The target is a bacterial oxidoreductase of the short-chain dehydrogenase/reductase (SDR) family, whose members use NAD(P) as a cofactor. The sequence studied may represent only part of the protein.

Target sequence: MALFSGITALITSGTSGIGRVTAVTFAREGGNVVISGRRQAEGEKVVAEILAAGREHGIKARFVQGDITNEASVQAAVQAAVNISGTLDFAFNNAGIELAGVSLAE

The starting design was an 80-residue minibinder: DLITVQIRIYRKKVDVSELIKLLKRVAVEIDEDILFRIFYRDENGNLVLHQGIIDADGNVIKEDPPKPITKEEKKEYLKQ

Predicted starting complex, target first:
Amino acid sequence: MALFSGITALITSGTSGIGRVTAVTFAREGGNVVISGRRQAEGEKVVAEILAAGREHGIKARFVQGDITNEASVQAAVQAAVNISGTLDFAFNNAGIELAGVSLAE
Amino acid sequence: DLITVQIRIYRKKVDVSELIKLLKRVAVEIDEDILFRIFYRDENGNLVLHQGIIDADGNVIKEDPPKPITKEEKKEYLKQ
């Protein structure tokens, strides 16, 4: 039985570090995932990891390019979550970020 | 500083303990301590913060009871 079956989360900065691990782990537990990040190719690679982790639960995953501090990017990410399950249930954000989780090169 | 994960809960019914269980797994996977900050609405509709620290072994080593958010925390919440 999946902990997060039918639940959709947005995970910002989800292409690396704690965001990526969180996205993969949430999908493994049956949750649908929208991740955001700066680079499309990195996002699509992580979506594939997320889909593989949640394959037995039939989860859905999407990458939305953008910065969560940008209102248009937030709206696009929310819309992606709505397109998946009709709602956005959780938002996971990194704040006060340690060097291991985020860099300026992102 | 600690790696911080903030979670906003938008649905009415959620078991916060399941989110903490998820974060325990994340902390072990990344081999880092995590400060979690979970924002949700209580049964009266008040916005509250549930926060604590999970160590790299997946143990909750500090956990504050849920409390109404402060002015600073509300400002942080509204940034999204």
């Amino acid at each position: 039985m999946a902990l997060f079956s039918g639940i959709t989360a947005l995970i910002t900065s989800g292409t690396s570090g704690i965001g990526r691990v969180t996205a993969v782990t949430f999908a493994r537990e049956g949750g649908n995932v929208v991740i955001s990040g700066r680079r499309q190719a990195e996002g699509e690679k992580v979506v594939a990891e997320i889909l593989a982790a949640g394959r037995e639960h039939g989860i859905k995953a999407r990458f939305v390019q953008g910065d969560i501090t940008n209102e248009a990017s937030v709206q696009a990410a929310v819309q992606a979550a709505v397109n998946i399950s009709g709602t956005l249930d959780f938002a996971f954000n990194n704040a006060g970020i340690e060097l291991a989780g985020v860099s300026l090169a992102e | 500083d600690l790696i911080t994960v903030q979670i906003r809960i938008y649905r009415k019914k959620v078991d916060v303990s399941e989110l903490i269980k998820l974060l325990k797994r994340v902390a072990v996977e990344i081999d880092e301590d995590i400060l979690f900050r979970i924002f949700y609405r209580d049964e009266n509709g008040n916005l509250v913060l549930h926060q604590g620290i999970i160590d790299a072994d997946g143990n909750v080593i500090k956990e504050d009871p849920p409390k109404p958010i402060t002015k600073e925390e509300k400002k942080e919440y509204l940034k999204q």

The site comprised a target strand (Phe90 to Asn93) with its flanking loops, a helix face running from Ile18 to Glu29, and Leu3 and Phe4 near the N-terminus. The binder's first strand paired with the target strand, and its first helix lay against the target helix. All structures and binding effects described here, however plausible, were computed and not measured. Each trial edited the best design so far, called the parent, and was compared with it.

In trial 1, Gln80→Ser was predicted to be harmless. The binder's C-terminal glutamine had formed a hydrogen bond with target Asn93, whereas the shorter serine made no lasting contact, so that bond appeared dispensable. Like every edit that brought no gain, this one was not carried forward.

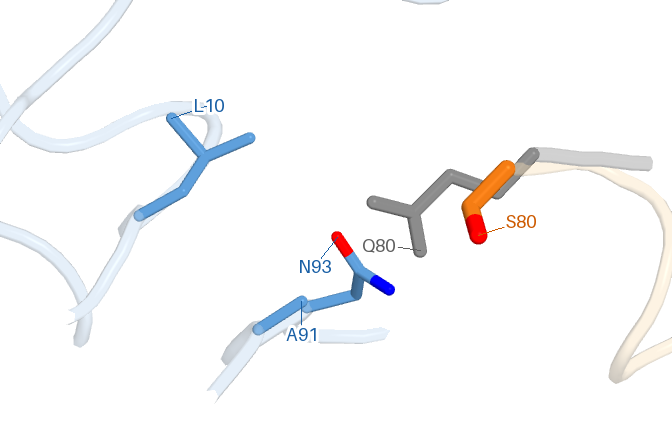
Gln80→Ser beside target Ala91 and Asn93, with the old side chain in gray, the new one in orange and target residues in blue. Here and below, any dashes link polar atoms that lie close in one sampled model; some don't hold up in repeat predictions, and the text doesn't count them.

Thr4→Arg, in trial 2, was neither favored nor disfavored by the calculation. This first-strand position exchanged a backbone hydrogen bond with target Ala95 for one with Gly96, and the arginine lay against target Glu98. The opposite charges met without a salt bridge or any evident benefit.

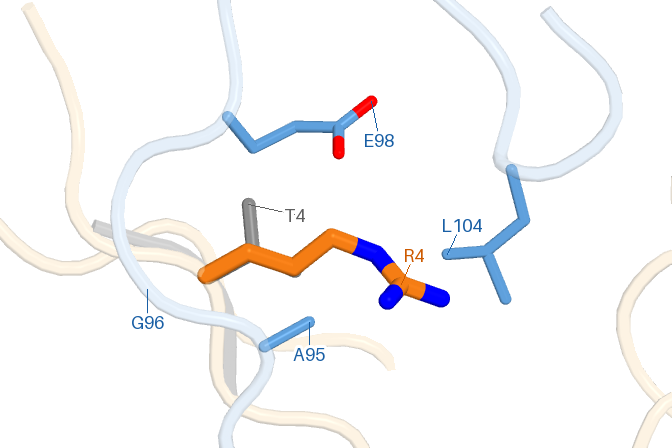
Thr4→Arg with target Ala95, Gly96 and Glu98.

Trial 3 introduced Glu18→Lys, which was expected to leave binding unchanged. Both side chains rested on target Leu3 and Phe4 from the binder's first helix. The contact probably relied on their aliphatic stems, which would explain the indifference to charge.

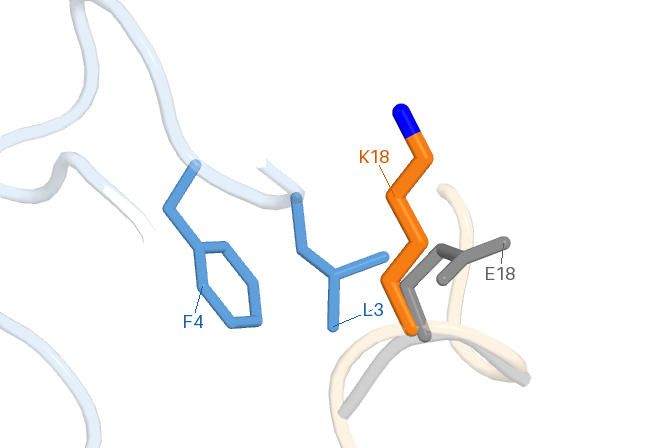
Glu18→Lys with target Leu3 and Phe4.

The calculation was also indifferent to Glu29→Phe in trial 4. The binder shifted its pose, but this helix position still touched only target Val21. The large aromatic ring found no additional partner.

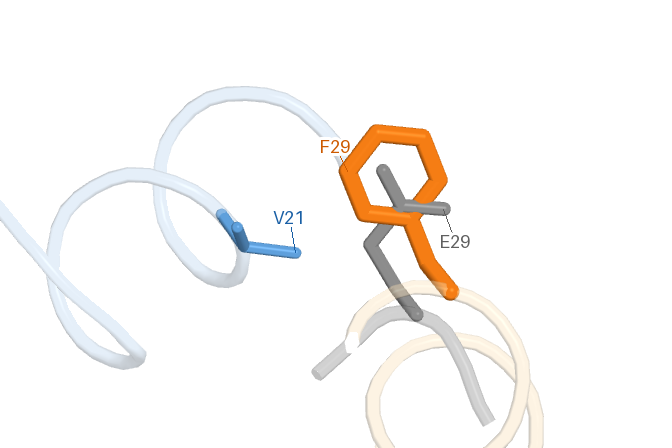
Glu29→Phe with target Val21.

In trial 5, Ile34→Val was predicted to be harmless. Isoleucine had reached from the binder's second strand to target Ile18, which valine, one carbon smaller, only grazed. This contact seemed to be a minor one.

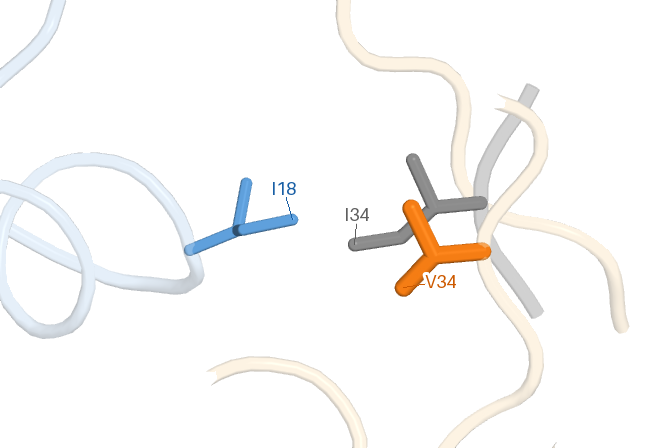
Ile34→Val with target Ile18.

Ile9→Val/Val14→Gly, tested in trial 6, had no appreciable predicted effect. Valine at binder position 9 kept the first strand's contact with target Phe90, and loop position 14 had no persistent target contact before or after. Binder Arg11 moved its packing from target Ile7, Asp89 and Phe90 to Thr87 at no apparent net cost.

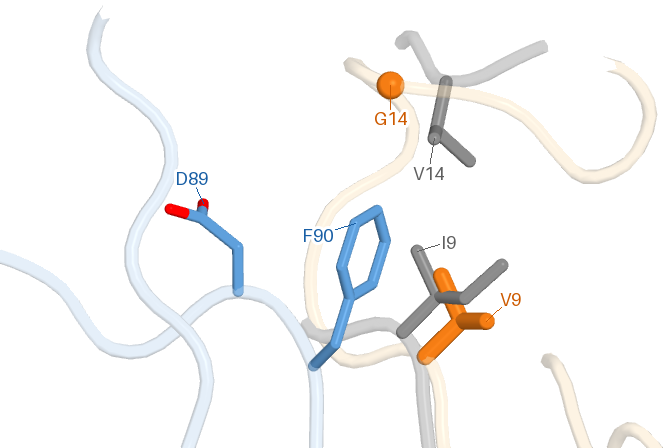
Ile9→Val/Val14→Gly with target Asp89 and Phe90.

Leu22→Asn was predicted to weaken binding in trial 7. The leucine had projected from the binder's first helix into a hydrophobic patch formed by target Phe4, Thr25, Phe26 and Phe92. Asparagine retained only Phe4, and the pose shifted. A polar amide was presumably a poor substitute among these aromatic rings.

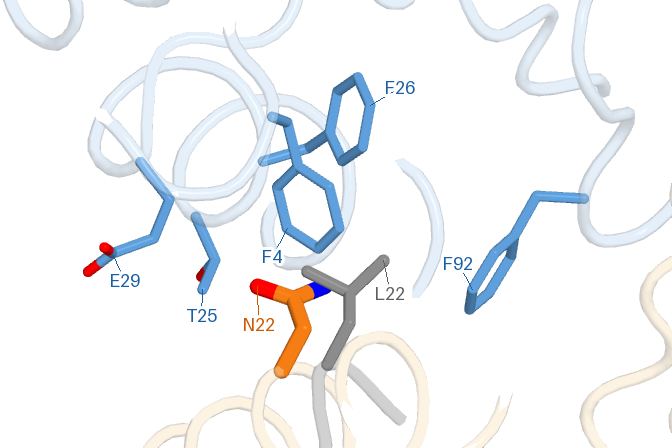
Leu22→Asn with target Phe4, Thr25, Phe26 and Phe92.

In trial 8, Val5→Ile gave a design expected to bind about as well as the parent. The larger first-strand residue still lay on target Ile18, while binder Val26 and Ile34 lost their contacts with it. The extra carbon may simply have redistributed the packing around that side chain.

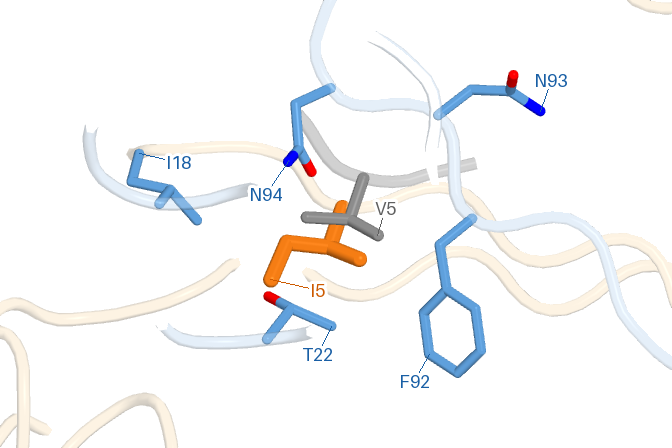
Val5→Ile with target Ile18, Thr22 and Phe92.

Trial 9, Val26→Glu, was disfavored by the calculation. Valine in the binder's first helix had nestled against Ile18, Val21, Thr22 and Thr25 of the target helix. Glutamate kept Val21 and Thr22 and formed a hydrogen bond with the latter, but lost Ile18 and Thr25. That bond probably could not repay the lost packing and the cost of placing a charge on a largely nonpolar surface.

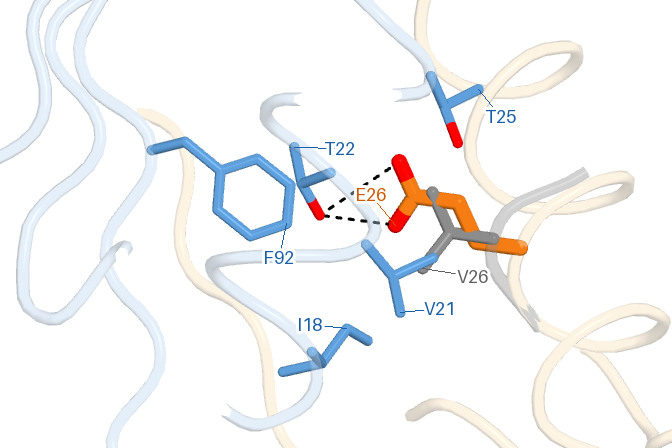
Val26→Glu with target Ile18, Val21, Thr22 and Thr25.

The Arg8→His/Val26→Leu design of trial 10 was expected to be a weaker binder. Histidine preserved the first strand's backbone hydrogen bond with target Ala91. Leucine, like glutamate before it, lost target Ile18 and Thr25, and binder Val5 and Ile34 also parted from Ile18. This suggested that position 26 needed valine's compact shape as well as its hydrophobicity, although neither edit was tested alone.

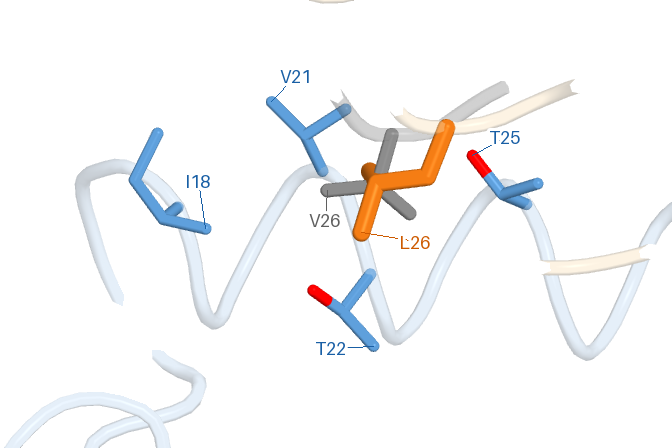
Val26→Leu with target Ile18, Val21, Thr22 and Thr25.

In trial 11, Tyr10→Ile/Arg25→His was predicted to be harmless. In the loop after the binder's first strand, isoleucine kept the backbone hydrogen bond with target Asp89 and the packing on Leu88, Asp89 and Phe90, but lost Ala91. On the binder helix, histidine gave up arginine's salt bridge with target Glu29 and scarcely reached Thr25. The pose shifted, and neither the tyrosine ring nor the salt bridge appeared essential in this parent.

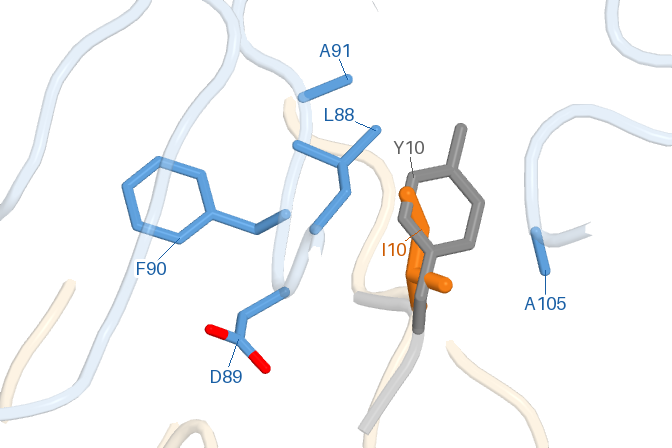
Tyr10→Ile with target Leu88, Asp89, Phe90 and Ala91.

Gln6→His/Arg25→Met was predicted to strengthen binding in trial 12. Histidine kept the first strand's backbone hydrogen bond with target Asn93. Methionine lay against target Thr25 and Glu29, replacing the salt bridge with packing. Along the binder strand, Thr4 gained a backbone hydrogen bond with target Gly96, Val5 moved from target Ile18 to Phe92, and Ile7 took over from Ile9 on target Phe90. Similar rearrangements had appeared in designs that did not improve, so they did not explain the gain by themselves, and the credit could not be assigned to either edit. Both were carried forward in the new parent.

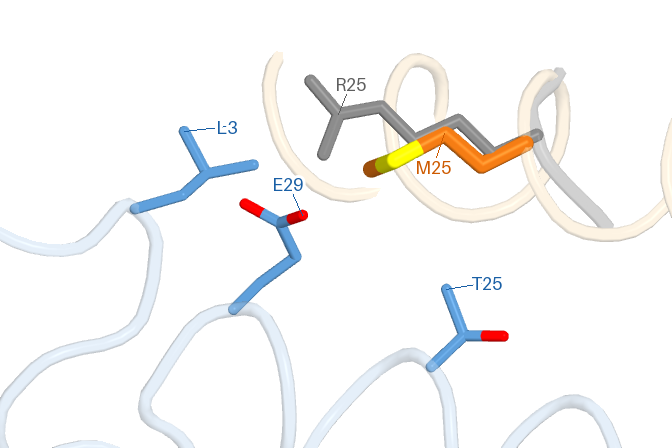
Arg25→Met with target Leu3, Thr25 and Glu29.

In trial 13, Leu22→Tyr was strongly disfavored by the calculation. Tyrosine kept the contacts with target Phe4, Thr25 and Phe26, added Thr22 and Phe92, and formed a hydrogen bond with the Thr22 backbone. However, binder Thr4 lost its backbone bond with target Ala95, and binder Val5 and Ile7 lost Phe92 and Phe90, respectively. The bulky ring may have disturbed the seating of the neighboring strand. Together with the asparagine result, this pointed to a medium-sized nonpolar residue at position 22.

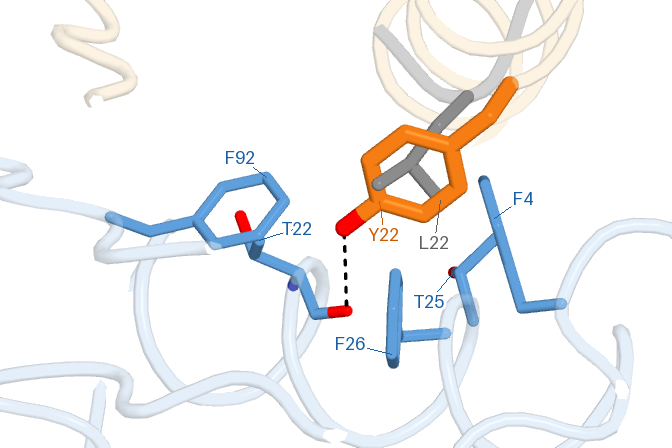
Leu22→Tyr with target Phe4, Thr22, Thr25, Phe26 and Phe92.

Trial 14 combined Tyr10→Phe/Ile30→Asn, and the design was expected to be a much weaker binder. Phenylalanine reproduced tyrosine's contacts with target Leu88 through Ala91, and asparagine on the binder helix still touched target Ile18 and Val21. The binder strand lost its bond with target Gly96 and some of its packing rearranged. Because position 10 had tolerated isoleucine in an earlier parent, a polar amide against aliphatic target residues was the likelier cause, but the edits were not separated.

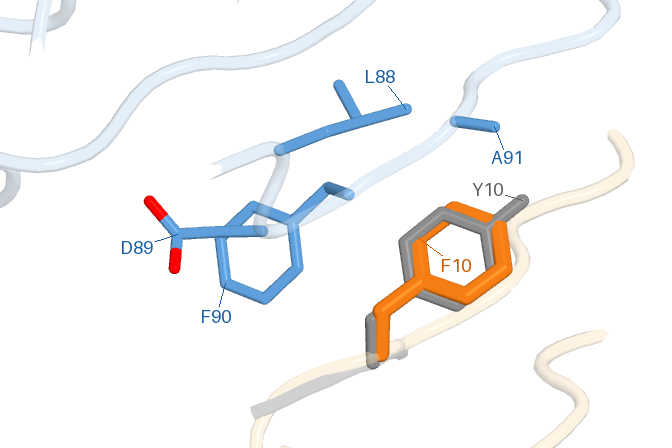
Tyr10→Phe with target Leu88, Asp89, Phe90 and Ala91.

Lys62→Glu, in trial 15, was predicted to be harmless. Neither residue at this position in the binder's fourth strand made a sustained target contact, consistent with the lack of response to charge reversal. Elsewhere, binder Lys21 came to rest on target Leu3 without evident benefit.

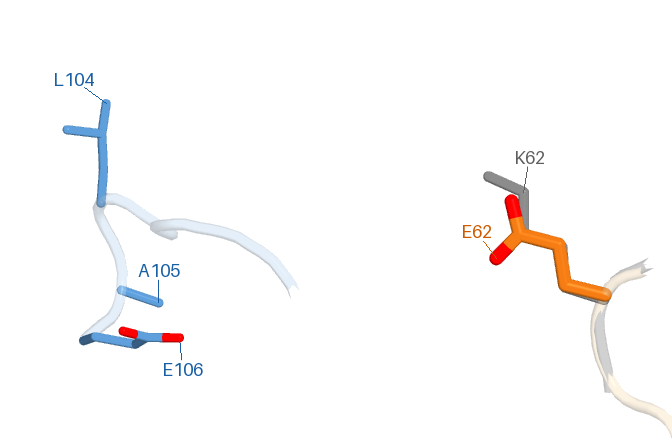
Lys62→Glu with target Leu104, Ala105 and Glu106.

In trial 16, the calculation showed no preference for Leu23→Met. Leucine on the binder's first helix had only brushed target Phe92, and the longer methionine packed against it. Binder Thr4 meanwhile lost its backbone bond with target Gly96, which may have offset any gain.

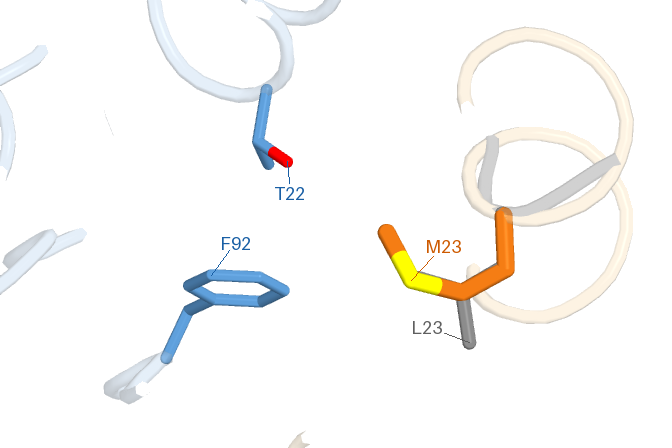
Leu23→Met with target Thr22 and Phe92.

Arg8→Glu was predicted to be helpful in trial 17. Glutamate kept the backbone hydrogen bond with target Ala91, and added a hydrogen bond with Asn93 and packing on Leu104. Binder Tyr10 also engaged the target's C-terminal loop, touching Val102 and Leu104 and forming a backbone bond with Ala105. These gains seemed to outweigh the loss of bonds from binder Thr4 to target Ala95 and Gly96, and from binder Lys13 to target Gly6. Shorter than arginine and able to accept hydrogen bonds, glutamate may have let that loop settle over the paired strands. The edit was carried forward in the new parent.

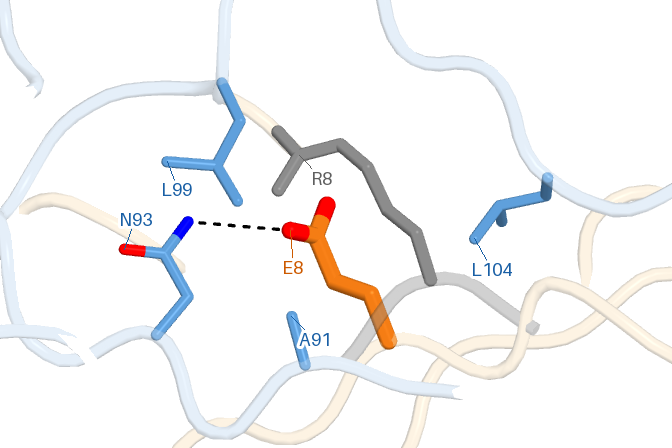
Arg8→Glu with target Ala91, Asn93 and Leu104.

In trial 18, Leu19→Asp/Val26→Ile was predicted to weaken binding severely. The variant could not be placed on the target with confidence, so its contacts were unknown. In the parent's first helix, Leu19 had lain on target Phe4 and Phe90, and Val26 on target Ile18, Thr22 and Thr25. A carboxylate against those aromatic rings was a plausible cause, but position 26 had not accepted a larger residue in earlier trials, and either edit could have contributed.

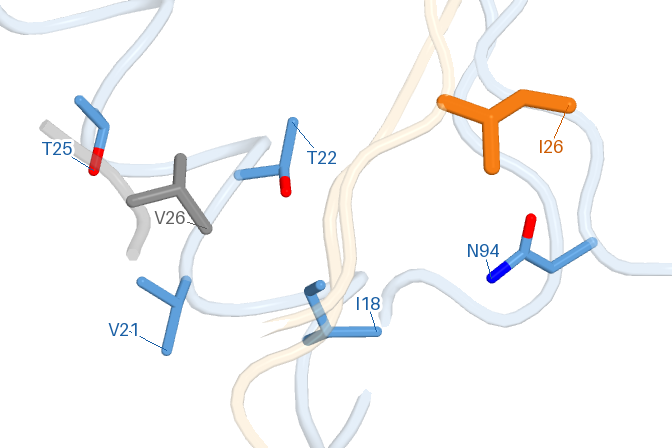
Val26→Ile, laid onto the parent's pose, with target Ile18, Val21, Thr22 and Thr25.

The best design overall was that of trial 17, which carried Gln6→His/Arg8→Glu/Arg25→Met. It was expected to be a much stronger binder than the starting design, and its interface was modelled with confidence. In that model, the target's C-terminal region also met binder Arg41, which formed a salt bridge with target Glu106, and binder Lys75 and Leu78, which lay against target Glu98.

Final sequence: DLITVHIEIYRKKVDVSELIKLLKMVAVEIDEDILFRIFYRDENGNLVLHQGIIDADGNVIKEDPPKPITKEEKKEYLKQ

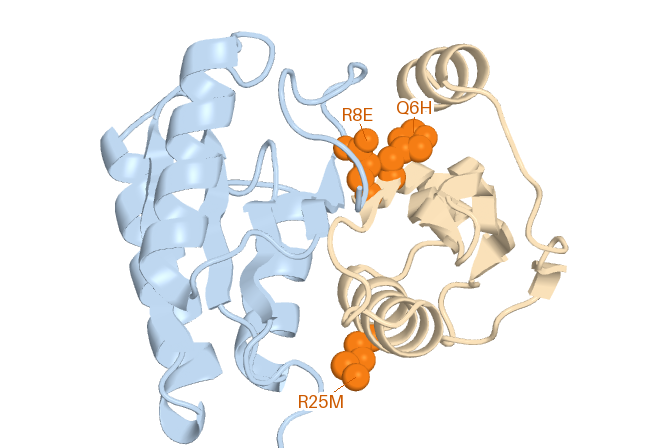
The final complex, with the target in pale blue, the binder in pale orange and side chains that differ from the start as orange spheres.

Taken together, the predictions favored a binder strand paired with the target backbone from Asp89 to Asn93, with Val5 and Ile7 covering target Ile18, Phe90 and Phe92. They favored glutamate at binder position 8, where it reached target Asn93 and, with Tyr10, engaged the loop around target Leu104. His6 and Met25 were favored as a pair. On the binder helix, the preferred side chains were aliphatic and closely fitted: leucine at 22 against the aromatic patch, valine at 26 against the target helix and, on evidence from paired edits only, leucine at 19 and isoleucine at 30. Binder positions 4, 18, 29, 62 and 80 accepted the substitutions tried, without gain. The changes to avoid were polar or charged residues on the helix's hydrophobic face and extra bulk at position 22 and probably 26, even when they brought a new hydrogen bond.